# Designing a nanobody against a Reinekea phosphatase

An isoleucine in a loop, beside a helical surface bearing an arginine and a glutamate, marked our site on the target, a TIGR01244 family phosphatase from Reinekea.

The target sequence: MSWTQIADNYFVSPQITLADVEEASRQGFDTIICNRPDAEDPGQPTFEEISAAATRAGMACIHIPMVNINISSAQVEALKPIVAEDKKVLAYCRSGRRSAVLFEATTQG

The starting nanobody, 113 residues long: EVQLVESGGGVVQPGGSLRLSCVASRIIVRSNNIAWYRQTPGNQRDWLATILADGSVGYADSVKGRFTVSRDNAKNTVYLQMNSLRPEDTALYYCRDQTNRYWGQGTLVTVSS

Folding the sequences together gives this model.
């Protein structure tokens, strides 16, 4: 597993697979956050594909796409209520870097 | 143990420029993610920018294009260059080692006519 814990209930990861979505459900994750825009690389699962798998596995799945590590106020505002719920979250992008930066920009650590 | 010391704050007119410094000890800035935040009274600290260990820099919308982060590895220092300053940029500015989760003491910037 390439999932990195960066807070008590917040994990970041490189691109996840459909099998990873099922594993996240087994590990008690509540929410998957996709920070990756569609069509960055060939063969990349779309947000719709990951979201459909998350729904089948009983998890929420939210798209907060980021093209780079510059952070808009819209991205912060989208993440704030999710973090405030203190549910177990798996966030991903290509490498996990964008996901980590957004989390740190949204929280005080 | 880790110390981050901000400096360079002061009073400046709208449209002016200011450069803040963050000097680190007991960490190597090149090996850590270092960020700038600012805080107005009664509010939480707002994230402004992060320089990652690999040198990539990300900015908040509110400062992108006006603020630039750089670092000088020989001086173990991260800089915040602030241009086109506005009254709403008035705040206490902090640097933070996001990797090890340490804060500096802050340096005050006042933008007023």
């Amino acid at each position: 597993m390439s999932w990195t814990q960066i807070a008590d209930n917040y994990f970041v990861s490189p691109q996840i697979t459909l099998a990873d979505v099922e594993e996240a459900s087994r590990q008690g994750f509540d929410t998957i956050i996709c920070n990756r825009p569609d069509a960055e690389d060939p063969g990349q699962p779309t947000f719709e594909e990951i979201s459909a798998a998350a729904t089948r596995a009983g998890m929420a799945c939210i798209h907060i796409p980021m093209v780079n590590i510059n952070i808009s106020s819209a991205q912060v505002e989208a993440l704030k209520p999710i973090v405030a719920e203190d549910k177990k979250v798996l966030a991903y992008c290509r490498s996990g870097r964008r996901s980590a930066v957004l989390f740190e920009a949204t929280t005080q650590g | 143990e880790v110390q981050l010391v901000e400096s360079g704050g002061g009073v400046v007119q709208p449209g002016g420029s200011l450069r803040l410094s963050c000097v680190a000890s007991r960490i190597i800035v090149r090996s850590n993610n270092i960020a700038w935040y600012r805080q107005t009274p009664g509010n939480q600290r707002d994230w402004l920018a992060t320089i990652l260990a690999d040198g990539s820099v990300g900015y908040a919308d509110s400062v992108k294009g006006r603020f630039t982060v750089s670092r000088d590895n020989a001086k173990n220092t991260v800089y915040l260059q602030m241009n086109s300053l506005r009254p709403e940029d008035t705040a206490l500015y902090y640097c933070r080692d996001q990797t090890n989760r340490y804060w500096g003491q802050g340096t005050l910037v006042t933008v007023s006519s």

Every structure was modelled, and every effect on binding was predicted from those models rather than measured. Numbering ran sequentially along each chain, without an antibody scheme.

At the start, the binder's L52, in CDR2, rested on target I69, while its Y59 and D61 made backbone hydrogen bonds with target I71. Its framework residue W47 lay against target I71 and A105. Binder D54 formed a salt bridge with target R97, and the CDR3 arginines R96 and R101 paired with target E104. Each step was compared with the best design so far, the reference.

1. We began with N33D+A53S, in CDR1 and CDR2, where neither original residue had a steady contact with the target. The pair ranked better and became the reference. D33 formed a salt bridge with target R97, while S53 found no lasting partner. Elsewhere, W47 reached target V101, and R96 lost its bridge to target E104. The new charge pair was a plausible reason, though neither change was tested alone.

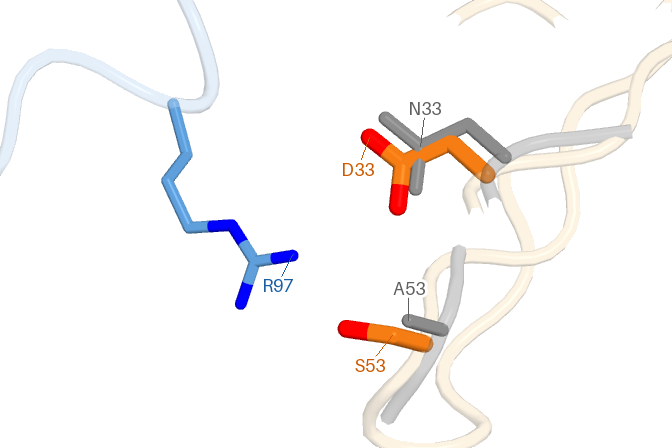
N33D+A53S near target R97, with old side chains in gray, new ones in orange and target residues in blue. Throughout, dashed lines are the polar contacts of just the one model drawn; only those that persist from model to model count as bonds in the text.

2. Next came G58K+R101Y. G58, in CDR2, had grazed target I69 and N70, and R101 had hydrogen-bonded to the backbone of target I6. The variant ranked far worse. It could not be placed reliably on the target, perhaps because lysine crowded the target loop, though removing the arginine may also have mattered.

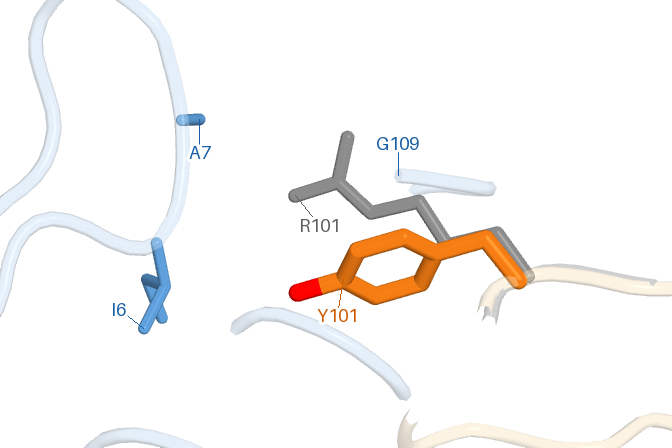
R101Y with target I6, A7 and G109.

3. S56E replaced a CDR2 serine that, in the reference, only brushed target I69. The predicted effect was positive, and the change was kept. E56 settled against that isoleucine, suggesting that the carbon stem of glutamate supplied useful packing. R96 also regained its salt bridge with target E104, while D61 lost its backbone bond to target I71.

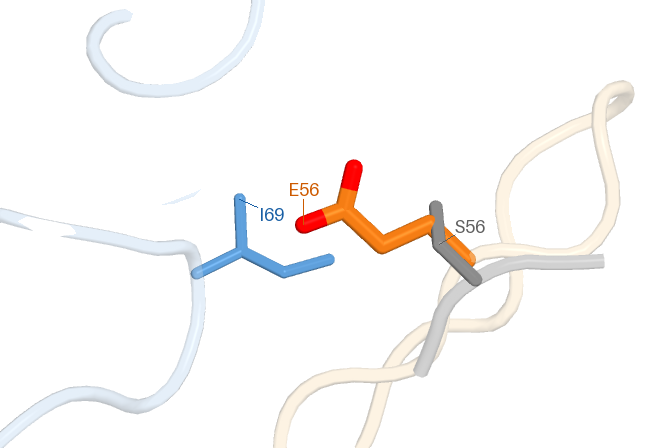
S56E beside target I69.

4. Y59R altered a CDR2 residue whose backbone bonded to target N70 and I71. This was a poorer predicted binder than the reference. Yet R59 kept both bonds, and D61 gained hydrogen bonds to the backbone of target I71 and S73, so the contacts did not explain the decline.

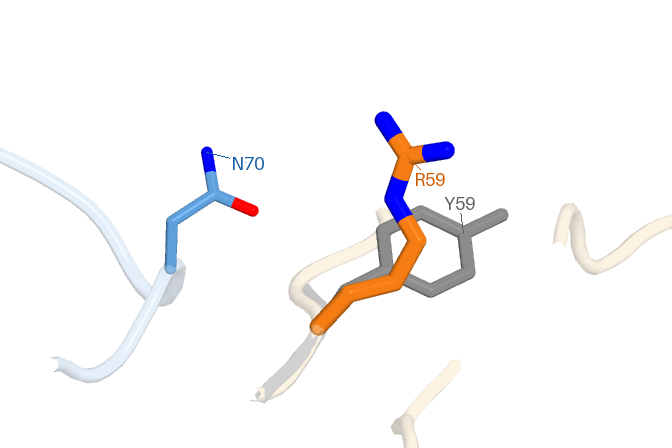
Y59R beside target N70.

5. D33L+R96K replaced an aspartate then in only light contact with target R97, and the arginine bridging to target E104. The pair was expected to hurt badly. No dependable binding arrangement emerged. Leucine removed a negative charge near a target arginine, and lysine offered less reach and fewer hydrogen bonds than R96; either could have contributed.

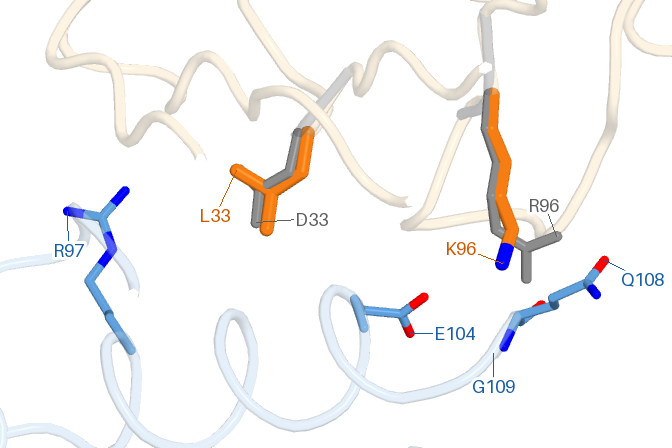
D33L+R96K with target R97, E104, Q108 and G109.

6. L52E put an acid in place of the leucine lying against target I69 and R97. It ranked far worse, and the model gave no trustworthy complex. Although the nearby arginine offered an opposite charge, the position probably needed nonpolar packing, and burying a carboxylate against isoleucine would have been costly.

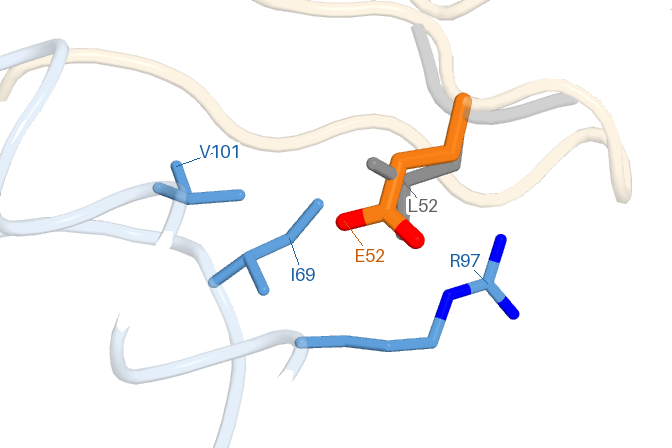
L52E with target I69, R97 and V101.

7. L52Y+G58W introduced aromatic rings at that same leucine and at the glycine skimming target I69 and N70. The predicted effect was strongly negative. The binder's placement became uncertain, plausibly because one or both rings needed more room than the target loop allowed.

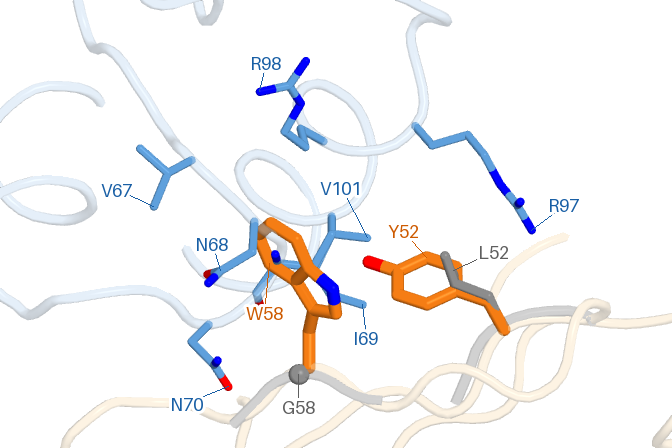
L52Y+G58W with target residues including I69, N70, R97 and V101.

8. T50V+Q98V exchanged two polar residues for valines. T50, in CDR2, had lightly touched target I69 and V101, and Q98, in CDR3, had leaned on target E104. The result was a better predicted binder and became the reference. Both valines kept those contacts, while D61 gained hydrogen bonds to the backbone of target I71 and S73. Trading a hydroxyl for a methyl at position 50 may have suited its nonpolar neighbours, but the credit belonged to the pair.

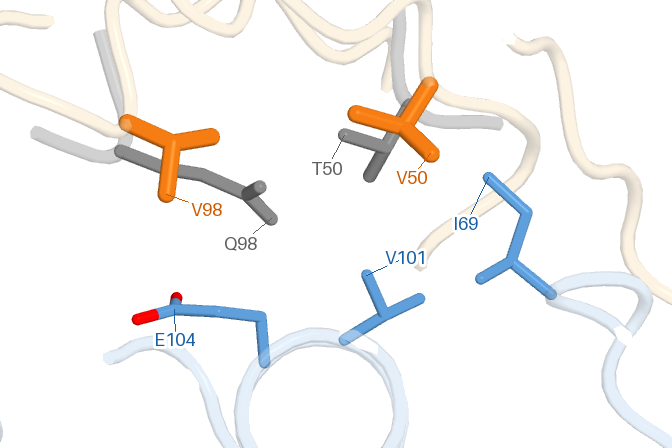
T50V+Q98V with target I69, V101 and E104.

9. D33W+G58V replaced the aspartate bridging to target R97 and the glycine next to target I69 and N70. Against the new reference, it ranked far worse. With no reliable complex to inspect, the lost charge pair and added bulk at either position all remained possible causes.

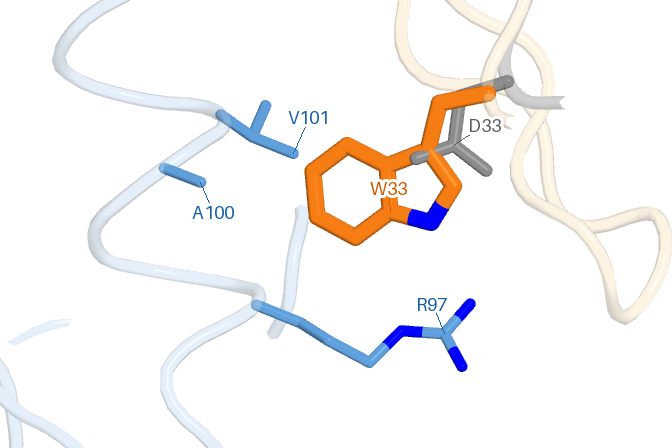
D33W with target R97, A100 and V101.

10. V98K+R101Q changed CDR3, where V98 had rested on target E104 and R101 had bonded to the backbone of target I6. The predicted effect was about neutral, so the reference stayed. K98 lay against target E104 without forming a salt bridge, Q101 had no steady contact, and framework Y37 lost its bond to the backbone of target E104. Those lost bonds were apparently dispensable here, unless the lysine compensated.

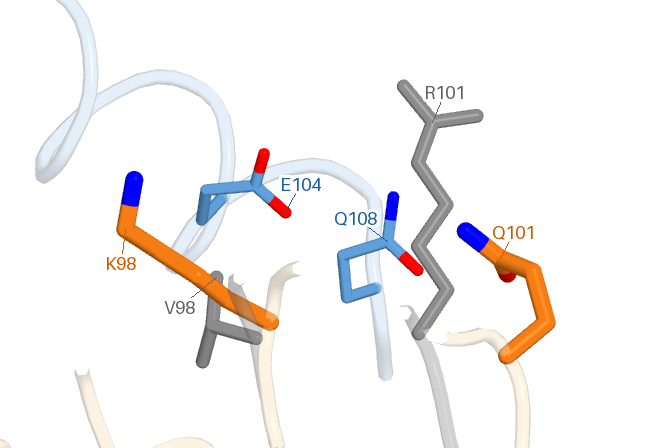
V98K+R101Q with target E104 and Q108.

11. L52E+G58S changed the leucine against target I69 and R97, along with the glycine grazing target I69 and N70. This was a much poorer predicted binder, with no convincing placement on the target. L52E had done similar damage alone, so the step said little about serine at position 58.

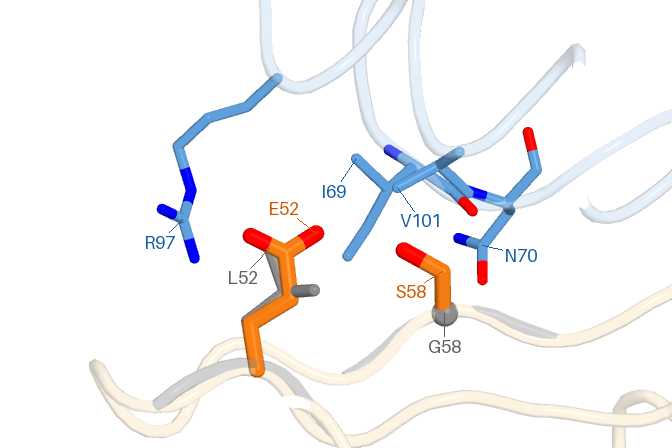
L52E+G58S with target I69, N70, R97 and V101.

12. L52F+V98L enlarged two nonpolar side chains, the first touching target I69 and R97, the second target E104. The variant ranked worse. F52 kept the leucine's partners and added target V101, whereas L98 lost steady contact. Either an awkward fit of the ring or the lost CDR3 packing could have been responsible.

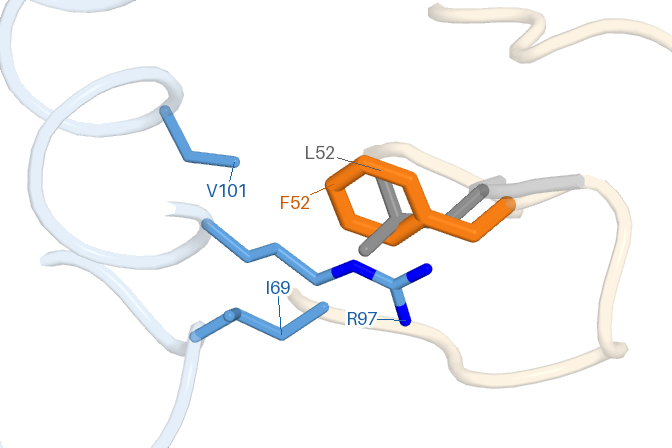
L52F with target I69, R97 and V101.

13. G58L, on its own, added a side chain where glycine had just skimmed target I69 and N70. It was expected to hurt severely, and no reliable interface was found. Because the change stood alone, it pointed directly at position 58: glycine probably allowed a close approach to the target loop, or a backbone shape, that leucine could not.

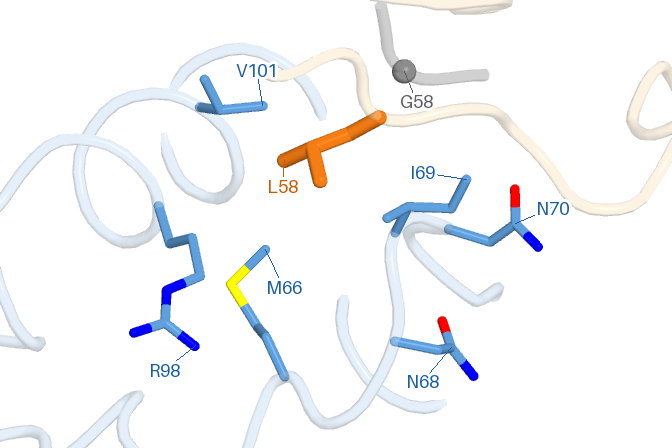
G58L with target residues including I69, N70 and V101.

14. S53K+G58F replaced two CDR2 residues with faint contacts, the serine to target R97 and the glycine to target I69 and N70. The pair ranked far worse. The model could not settle on a complex, which fitted crowding at position 58, although a lysine near target R97 might have added repulsion.

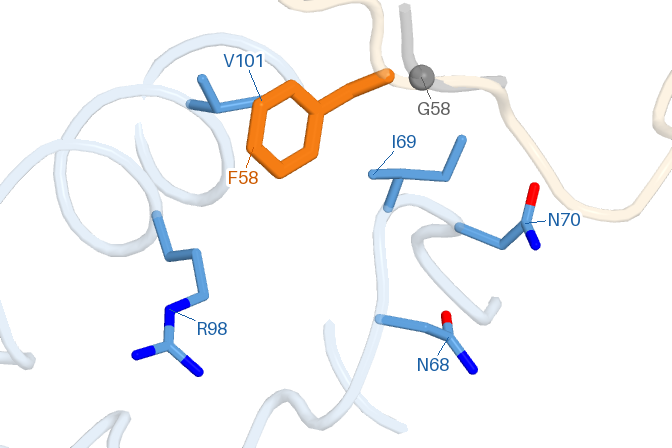
G58F with target N68, I69, N70, R98 and V101.

15. V57I lengthened a CDR2 residue at the edge of contact with target I69 and N70. It ranked about the same and was not carried forward. I57 touched the same residues just as lightly, and R96 lost its bond to the backbone of target Q108. The extra carbon seemed to find little to do.

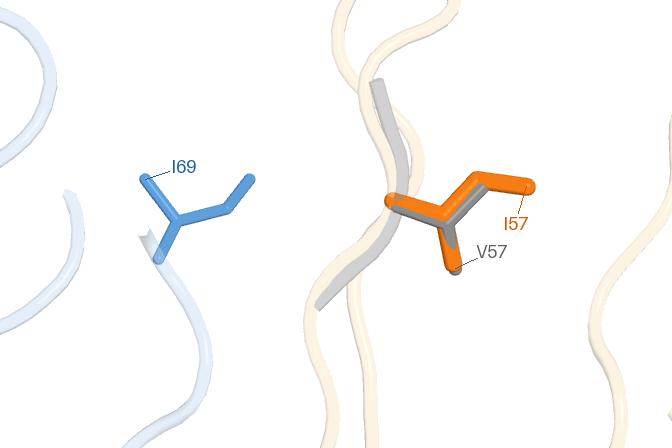
V57I beside target I69.

16. D33Q+R96L replaced the aspartate paired with target R97 and the arginine that held target E104 and the backbone of target Q108. The predicted effect was negative. Q33 had no steady partner, and L96 merely grazed target G109. D61 gained a hydrogen bond to target S73 and R101 reached target G109, but these apparently did not make up for the lost salt bridges.

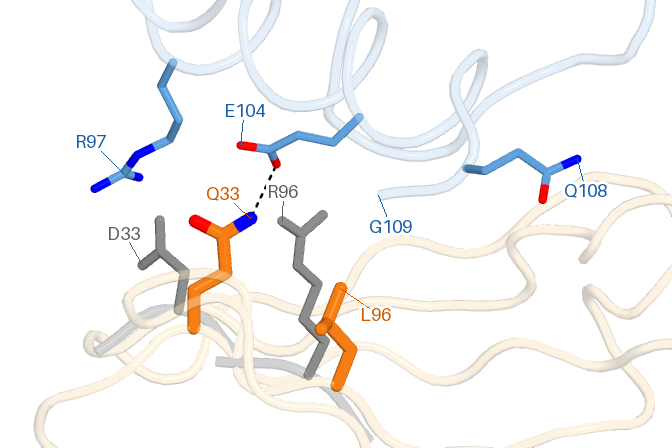
D33Q+R96L with target R97, E104, Q108 and G109.

17. L52F+Y59F changed the leucine on target I69 and R97, and the tyrosine whose backbone held target N70 and I71. It was a poorer predicted binder than the reference. F52 again added target V101, F59 kept the backbone bonds, and R96 traded its bond to target Q108 for contact with target G109. L52F had now appeared in two declines, suggesting that leucine fitted better, though it was never isolated.

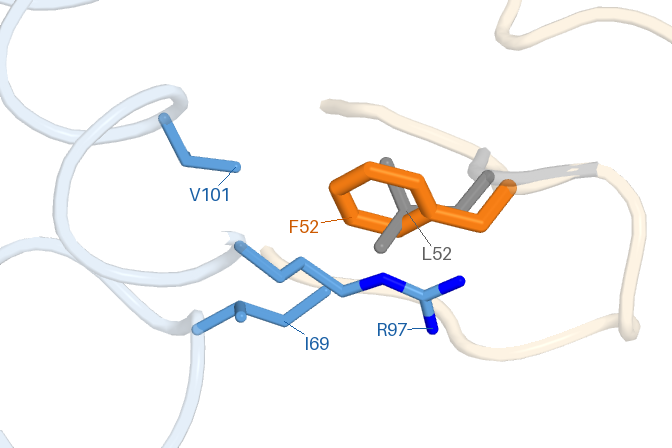
L52F alongside target I69, R97 and V101.

The best design overall came from step 8 and carried N33D+T50V+A53S+S56E+Q98V. It ranked far better than the start, and its interface was predicted with confidence.

The final sequence: EVQLVESGGGVVQPGGSLRLSCVASRIIVRSNDIAWYRQTPGNQRDWLAVILSDGEVGYADSVKGRFTVSRDNAKNTVYLQMNSLRPEDTALYYCRDVTNRYWGQGTLVTVSS

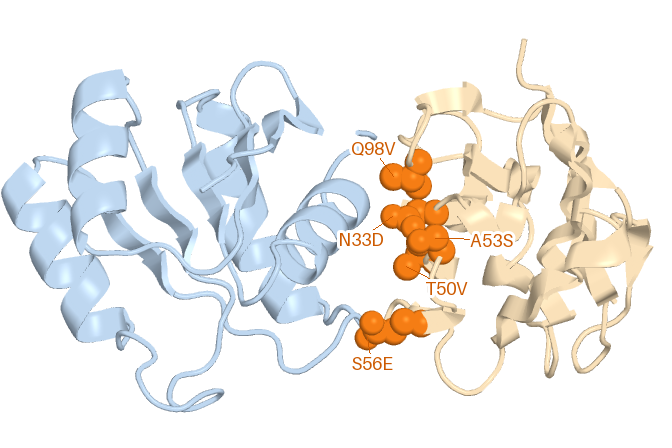
The whole final complex, with the target in pale blue, the binder in pale orange and side chains that differ from the start as orange spheres.

So what did this target want? Around target I69, the predictions favored a close-fitting CDR2: leucine at 52, glutamate at 56 and glycine at 58. Valines at binder positions 50 and 98 were favored as a pair. The backbones of binder Y59 and D61 held the target loop at I71, while binder W47 covered target I71, V101 and A105. Along the helical surface, the predictions favored complementary charges, with binder D33 facing target R97 and binder R96 facing target E104, although their separate contributions remained unresolved.

The predictions argued most clearly against an acid at binder position 52 and bulk at 58. They also disfavored arginine at 59, replacing D33 and R96 together and, less certainly, aromatic rings at 52. Extra contacts did not always bring a better predicted binder, and at position 58 the preferred residue was the smallest of all.